The target is a peptidyl-prolyl cis-trans isomerase from Gammaproteobacteria.

Target sequence: MKQRYSSMPMYYKFDYAIRNESDEIVDSSAGGEVLSFVEGDGSMIAGLEKAFVGREVGDEFSVTVGPEEAYGWPQRQLIKTISRDMIQTDAEEIKVNMIFQIGSGTDSQVVKVVSVEKDGITVDGNHPLAGIALNFDIQVLEVRQVESDLI

Starting minibinder sequence: MVGFVLYEIQNQPELRKKYRVKIEVFDDGSIEITFRNKKTGREYRLYLPPGQGILALEQAIIKFFNKIEREQ

Computed backbone of the complex, before any changes:
């Protein structure tokens, strides 16, 4: 008897593109590898995973995932101005869009440079896609049933 | 994109508690992430080829972390 009690999970392989609210592509499988997941493996946004239920090879579909079901809303406390000395880097110049880890140990925080001023550097610790509704365009490439003990 | 790798690692609190994380970026844009278990010192390495999308990078890290946790 298998130790899993869930229904038999499905495996999906797919191509995708993600567009923001301005219809600009922010992510895609073009030029890279296609994605796959097994239902329940935790590797996929839940709102996207649900959209695959009942899909078949060759299906093309779209789904919109709001921020609350994707990367959340930006948190104001994660945007702050810090002194240049808090950034340890070998880079000759700190520029907008650079990514740094600030702090140490479990208190460390990953931030992106938003602006560079005489008086300090404004950084943002939010996920880059926070606050963005994501419009997914999906092409299903493979569907198969897998044994539940693989979860 | 090393930035998205860093953000995904930050969003995995159990990973950050257990592992010291080292990220190396190579000239071709590929990335190697080393996870060193803070308690045992064992190292696990994840290679990310260049040209991966955001969802692919995040999924690879999540799947890799789940894998090394099952093996302990």
């Amino acid at each position: 008897m298998k130790q899993r009690y869930s229904s038999m999970p499905m495996y999906y392989k797919f191509d995708y593109a993600i567009r923001n609210e301005s219809d600009e592509i922010v992510d895609s499988s073009a030029g890279g590898e296609v994605l796959s997941f097994v239902e329940g493996d935790g590797s996929m946004i839940a709102g996207l995973e649900k959209a695959f239920v009942g899909r078949e090879v060759g299906d093309e579909f779209s789904v919109t995932v709001g921020p609350e079901e994707a990367y959340g809303w930006p948190q104001r406390q994660l945007i702050k101005t810090i002194s240049r000395d808090m950034i340890q880097t070998d880079a000759e110049e700190i520029k907008v869009n650079m990514i740094f880890q600030i702090g140490s140990g479990t208190d460390s925080q990953v931030v992106k440079v938003v602006s560079v001023e005489k008086d300090g550097i404004t950084v943002d610790g939010n996920h880059p896609l926070a606050g963005i509704a994501l419009n997914f365009d999906i092409q299903v490439l493979e569907v198969r049933q897998v044994e539940s003990d693989l979860i | 994109m090393v930035g998205f790798v860093l953000y995904e690692i930050q969003n995995q609190p159990e990973l950050r508690k257990k592992y010291r994380v080292k990220i190396e970026v190579f000239d071709d844009g590929s990335i190697e992430i080393t996870f060193r278990n803070k308690k045992t010192g064992r190292e696990y390495r994840l290679y990310l080829p260049p040209g991966q999308g955001i969802l692919a990078l995040e999924q690879a890290i999540i799947k890799f972390f789940n894998k090394i946790e099952r093996e302990q």

All structures and binding effects described here are computed predictions, not experimental measurements.

## Mutant 1

With the starting design as the current lead, p.Gly53Ala with p.Leu55Asp sharply lowers predicted affinity. Binder Leu55, in helix 3, rests against target Tyr16, Leu35 and Met44, while binder Gly53 only grazes the surface. The mutant cannot be placed reliably, plausibly because a carboxylate is costly to bury among hydrophobic side chains. Neither mutation is kept.

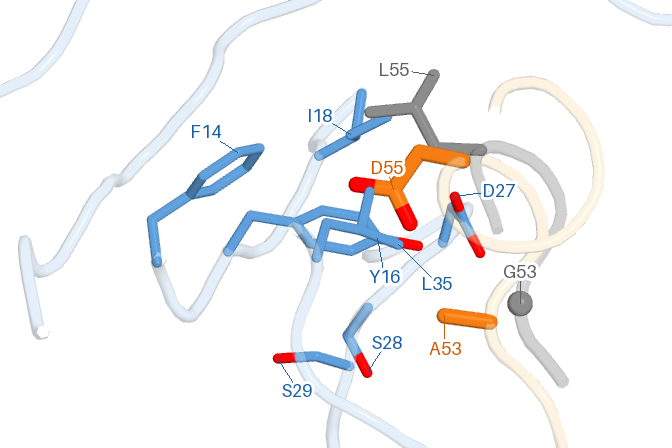
Binder p.Leu55Asp and p.Gly53Ala are laid onto the earlier pose near target Tyr16, Asp27 and Leu35, with old side chains gray, new ones orange and target residues blue. Each close-up shows one of several predicted models, with close polar atoms joined by dashes; a bond that most other predictions lack is treated as absent in the text.

## Mutant 2

With p.Glu58Gln and p.Lys63Arg in helix 3, the binder is expected to bind about as well as the current lead, which stays. Binder Gln58 keeps the hydrogen bond to target Tyr71 and trades that to His127 for one to the Ser43 backbone. Binder Arg63 still bonds to the target Ser36 backbone but loses its packing against Ser43. These conservative polar replacements appear to preserve enough hydrogen bonding.

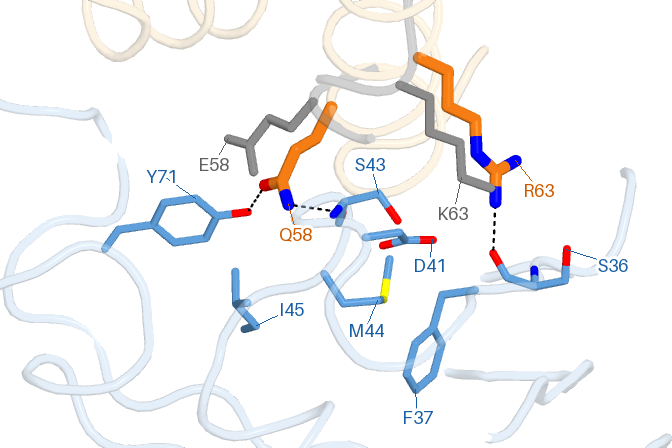
Binder p.Lys63Arg and p.Glu58Gln are shown with target Ser36, Ser43 and Tyr71.

## Mutant 3

For p.Gln10Arg with p.Gln59Asn, the computed consequence is weaker binding, and the pair is dropped. In helix 1, binder Gln10 touches target Gln109 and Val110 and hydrogen-bonds to the Val110 backbone; arginine retains only the Val110 packing. Binder Asn59 still bonds to target Ser36 and Ser43 but no longer packs against the latter, and binder Phe4 loses target His127. Either mutation could be responsible.

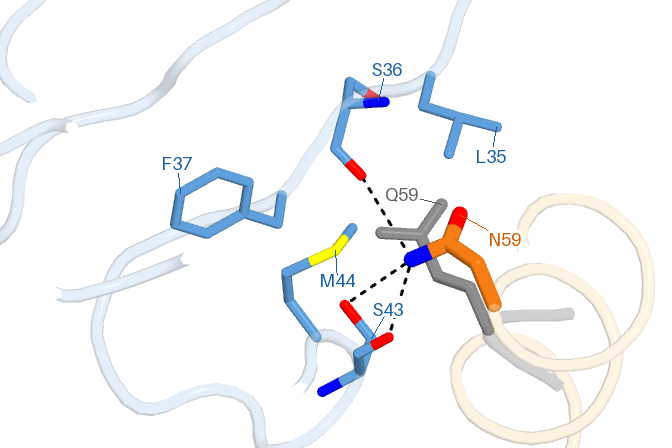
Binder p.Gln59Asn is shown with target Ser36 and Ser43.

## Mutant 4

Relative to the current lead, p.Gln10Leu with p.Ile54Lys is predicted to disfavor complex formation and is not retained. Leucine cannot supply the side-chain hydrogen bond of binder Gln10, and lysine puts a charge where binder Ile54 lies against target Asp27 and Leu129. Both are possible costs, but the mutant has no dependable bound structure in which to check them.

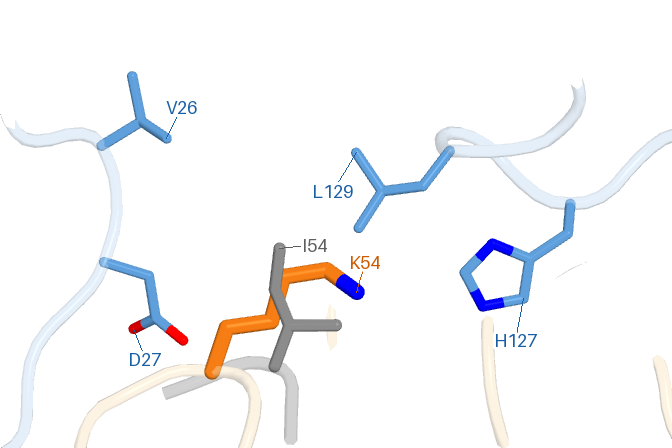
Binder p.Ile54Lys is shown with target Asp27 and Leu129.

## Mutant 5

Once p.Leu55Met and p.Asn66Tyr are introduced, the modelled interaction weakens, so the current lead stands. Binder Met55 keeps target Tyr16 and Leu35 and reaches Ile18 and Phe136 instead of Met44. Binder Tyr66 leans on target Gly42, giving up asparagine's hydrogen bond to the Asp41 backbone. The cost may lie in that bond or in methionine's greater flexibility.

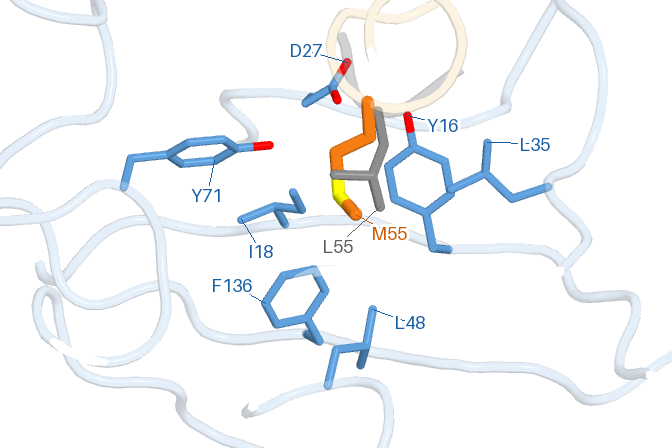
Binder p.Leu55Met is shown with target Tyr16, Ile18, Leu35 and Phe136.

## Mutant 6

Against the current lead, p.Ile62Phe with p.Lys63Val keeps predicted affinity near baseline and is not adopted. Binder Phe62 adds target Gly42 to the existing Ser43 contact, whereas binder Val63 loses the bond to the target Ser36 backbone and only brushes Ser43. Binder Gln10 also loses target Gln109. The gains and losses may cancel, or each may matter little.

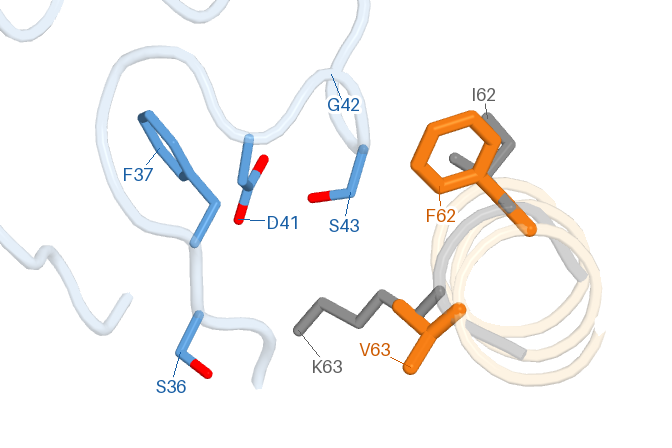
Binder p.Ile62Phe and p.Lys63Val are shown with target Ser36, Gly42 and Ser43.

## Mutant 7

With p.Phe4Arg and p.Gly51Asn in place, the binder is expected to bind much as before, and the current lead is unchanged. Binder Phe4 sits against target His127 and Pro128, while arginine finds no stable partner. Binder loop position 51 skims target Gly31 and Gly32 with either residue. The Phe4 packing therefore seems dispensable in this background.

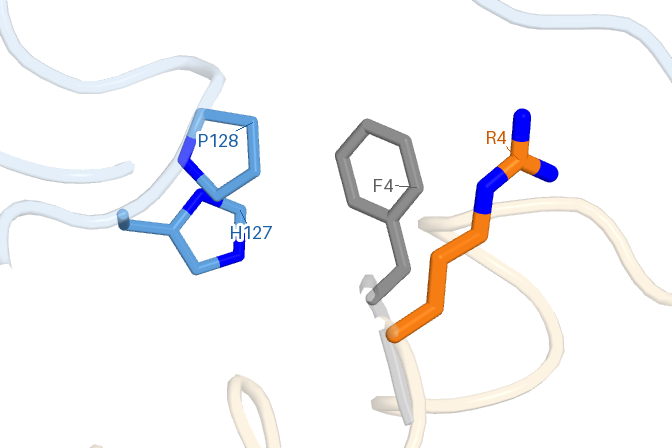
Binder p.Phe4Arg is shown with target His127 and Pro128.

## Mutant 8

For p.Phe4Tyr with p.Leu55Glu, the predicted result is much weaker binding, and both are discarded. No reliable bound arrangement emerges. Because binder position 4 tolerates arginine, the likelier cause is Glu55, which, like aspartate, would bring a negative charge to the hydrophobic patch around target Tyr16 and Leu35.

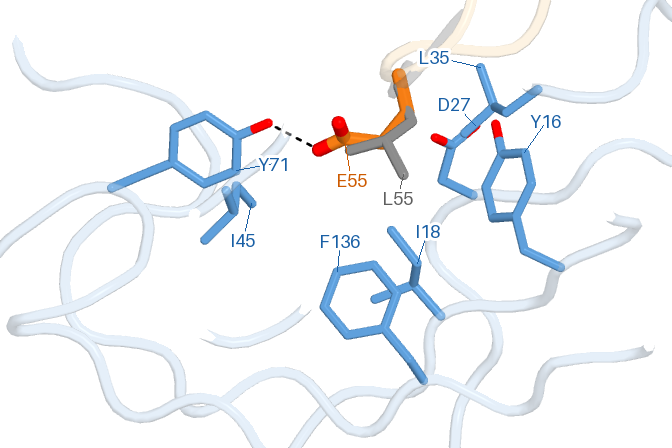
Binder p.Leu55Glu is shown with target Tyr16, Ile18, Leu35 and Ile45.

## Mutant 9

Relative to the current lead, p.Gly3Asp with p.Tyr7Phe is predicted to favor complex formation, and this mutant becomes the lead. Binder Gly3 scarcely reaches target Ile99, whereas aspartate packs against it and forms a salt bridge with target Lys112. Binder Phe7 gives up tyrosine's hydrogen bond to the target Asn126 backbone but adds Val111 and Gly125 to the ring's contacts. Charge pairing and closer ring packing may both contribute.

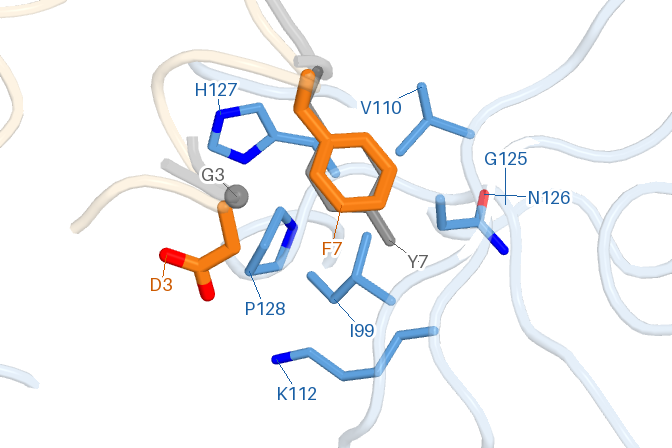
Binder p.Tyr7Phe and p.Gly3Asp are shown with target Ile99, Val110, Lys112 and Asn126.

## Mutant 10

Once p.Gly51Glu and p.Arg70Met are introduced, the computed interaction weakens, and neither is carried forward. Binder position 51 loses its glancing contact with target Ala30, Gly31 and Gly32, as does position 70 with target Ile151. Binder Gln10 also slips off target Gln109. These small changes do not clearly explain the result.

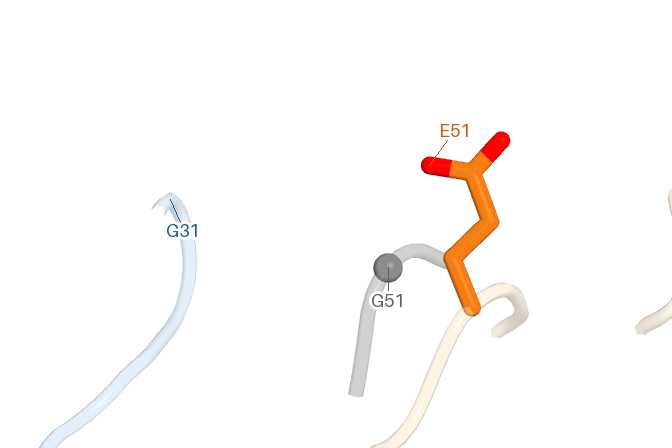
Binder p.Gly51Glu is shown with target Gly31.

## Mutant 11

With the current lead as the baseline, p.Phe4Leu with p.Gln10Glu lowers predicted affinity and is set aside. Binder Leu4 keeps target Pro128 but not His127, and binder Leu55 loses target Ile45. Binder Glu10 still touches target Val110 but loses Gln109 and the Val110 backbone bond. Glutamate lacks glutamine's amide donor, which may account for the decline.

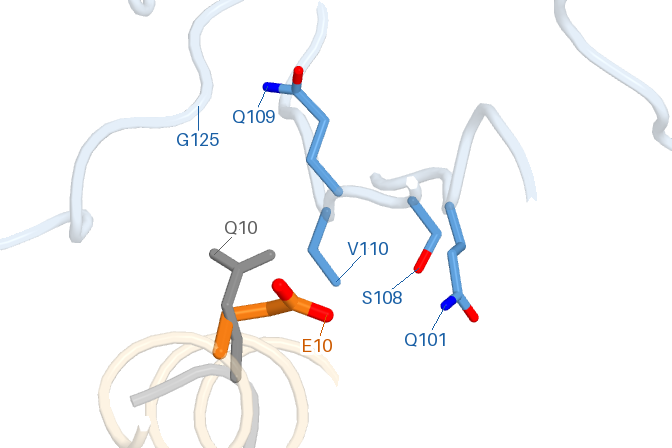
Binder p.Gln10Glu is shown with target Gln109 and Val110.

## Mutant 12

With p.Glu8Phe and p.Glu71Gln in place, the binder is expected to bind better, and both enter the current lead. Binder position 8, previously without a stable partner, now packs against target His127; position 71 remains disengaged. Binder Phe7 exchanges target His127 for Lys112, and binder Asn11 gains a hydrogen bond to the target Gly125 backbone. This suggests a better seating of helix 1, although neither mutation is tested alone.

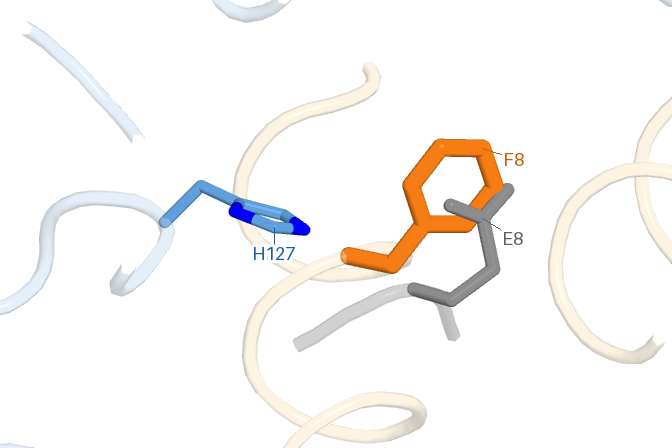
Binder p.Glu8Phe is shown with target His127.

## Mutant 13

For p.Leu6Phe with p.Gln10Leu, the modelled consequence is a large loss of binding, and the current lead stays. Both binder positions still touch target Val110, but Leu10 loses the target Gln109 contact and the hydrogen bonds to the Val110 and Gly125 backbones. Binder Phe8 also leaves target His127. Nonpolar contact apparently cannot replace the glutamine amide, though the bulk of Phe6 may add to the cost.

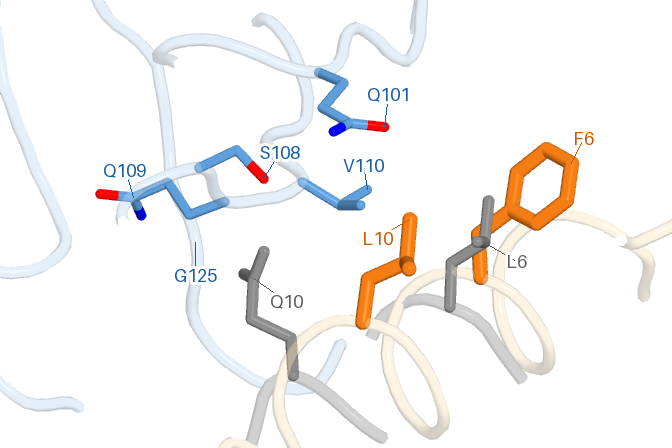
Binder p.Gln10Leu and p.Leu6Phe are shown with target Gln109, Val110 and Gly125.

## Mutant 14

Relative to the current lead, p.Asn11Trp with p.Glu58Leu is predicted to strongly disfavor complex formation and is dropped. Binder Trp11 keeps the bond to the target Gly125 backbone and extends its packing to Leu78 and His127, while binder Phe4 loses His127. Binder Leu58 still touches target Tyr71 but cannot hydrogen-bond to it or to His127. Lost polarity at position 58 is a plausible cause, as is crowding by tryptophan.

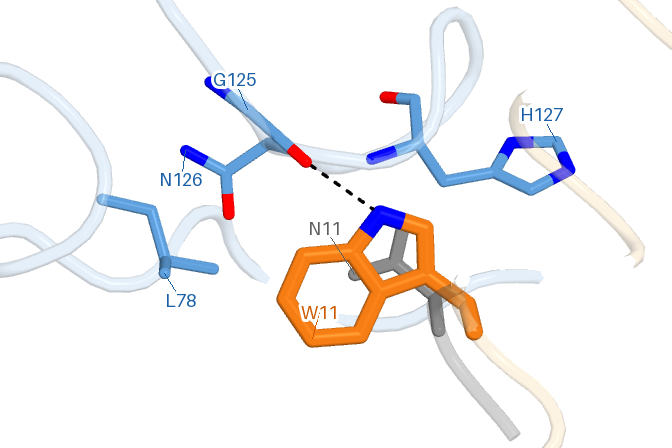
Binder p.Asn11Trp is shown with target Leu78, Gly125, Asn126 and His127.

## Mutant 15

Once p.Glu58Ser and p.Ile62Leu are introduced, the predicted interaction weakens, and neither is kept. Binder Ser58 bonds to target Tyr71 but loses the packing against it and the His127 bond. Binder Leu62 keeps target Ser43, and binder Phe8, Asn11 and Ile54 gain packing. Since glutamine is tolerated with similar losses but reaches the target Ser43 backbone, serine may be too short to compensate.

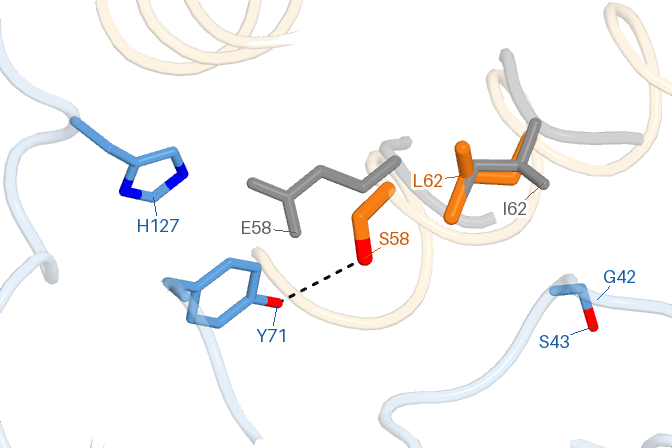
Binder p.Glu58Ser and p.Ile62Leu are shown with target Ser43, Tyr71 and His127.

## Mutant 16

Against the current lead, p.Phe7Tyr with p.Lys63Phe lowers computed affinity and is not adopted. Binder Tyr7 bonds to the target Lys112 backbone, and its packing shifts from Ile99, Val111 and Lys112 to Asn126 and His127. Binder Phe8 loses target His127, and binder Asn11 its bond to target Gly125. Binder Phe63 and Gln59 add target Asp41 and Met44, respectively. The restored hydroxyl may unsettle helix 1, consistent with mutant 9.

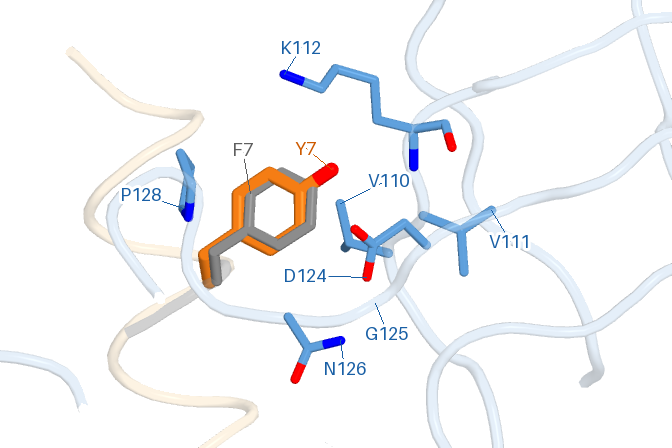
Binder p.Phe7Tyr is shown with target Val110, Val111, Lys112 and Asn126.

## Mutant 17

With p.Asn11Val and p.Gln59Arg in place, the binder is expected to bind less well, so the current lead remains. Binder Val11 loses the target Gly125 backbone bond and only grazes Asn126. Binder Arg59 keeps the target Ser36 backbone bond and packs more broadly, but no longer hydrogen-bonds to Ser43. Either missing bond could underlie the decline.

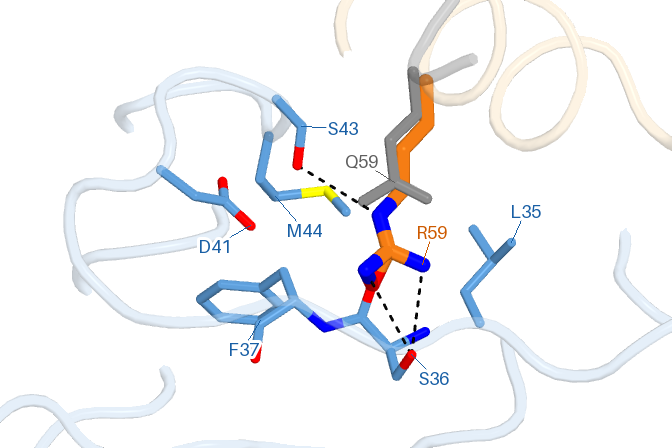
Binder p.Gln59Arg is shown with target Ser36, Ser43 and Met44.

## Mutant 18

For p.Asn11His with p.Phe26Leu, the predicted result is improved binding, and both are kept. Binder His11 preserves the contacts with target Gly125 and Asn126 and adds packing and a backbone hydrogen bond at target His127, which binder Phe8 releases. Binder position 26, in strand 1, has no lasting target contact with either residue. Histidine's polar ring offers the more direct explanation, although an effect of Leu26 on the fold cannot be excluded.

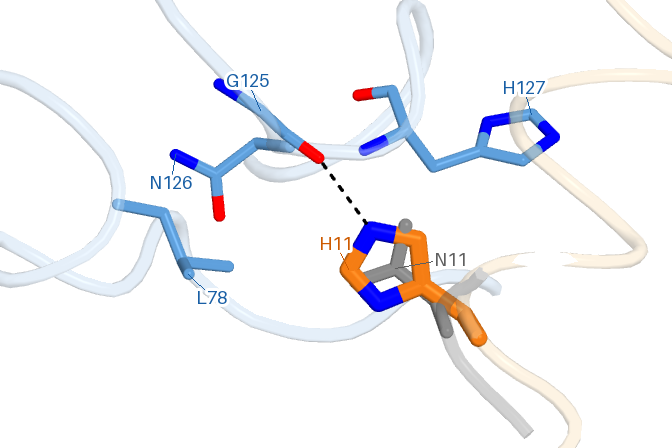
Binder p.Asn11His is shown with target Gly125, Asn126 and His127.

## Final design

Mutant 18 is the best design overall: MVDFVLFFIQHQPELRKKYRVKIEVLDDGSIEITFRNKKTGREYRLYLPPGQGILALEQAIIKFFNKIERQQ

It carries p.Gly3Asp, p.Tyr7Phe, p.Glu8Phe, p.Asn11His, p.Phe26Leu and p.Glu71Gln. Its predicted binding is far better than that of the starting design, and its interface is modelled with confidence.

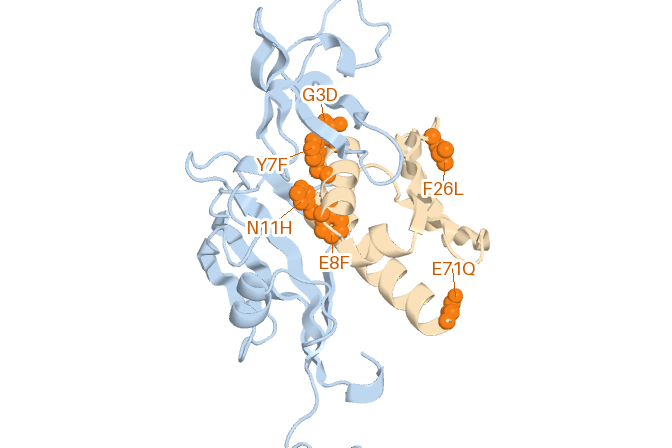
The final complex is shown with the target pale blue, the binder pale orange and side chains that differ from the start as orange spheres.

## What the predictions favor

Binder helices 1 and 3 carry most of the interface. Because every mutant pairs two mutations, preferences at single positions are inferences.

Every improvement includes a change in helix 1, where the predictions favor nonpolar packing combined with hydrogen bonds to the target backbone. Phenylalanine is preferred to tyrosine at binder position 7, against target Val110, Val111 and Pro128. Binder Gln10 bonds to target Val110 and Gly125, and binder His11 to target Gly125 and His127. Binder Asp3 and Phe8 accompany gains, although the final model retains neither the Asp3 salt bridge nor the Phe8 contact.

In helix 3, the predictions favor Leu55 against target Tyr16, Ile18, Leu35 and Ile45, with the backbones of binder Ile54 and Leu55 bonded to target Asp27. They also favor a long polar side chain, glutamate or glutamine, at binder position 58 beside target Tyr71, and glutamine at position 59 for target Ser36 and Ser43. Binder positions 4, 62 and 63 tolerate some substitution.

The changes to avoid in the binder, on these predictions, are a negative charge at position 55, replacement of Gln10 by arginine, glutamate or leucine, a short or nonpolar residue at position 58, and probably valine or tryptophan at position 11.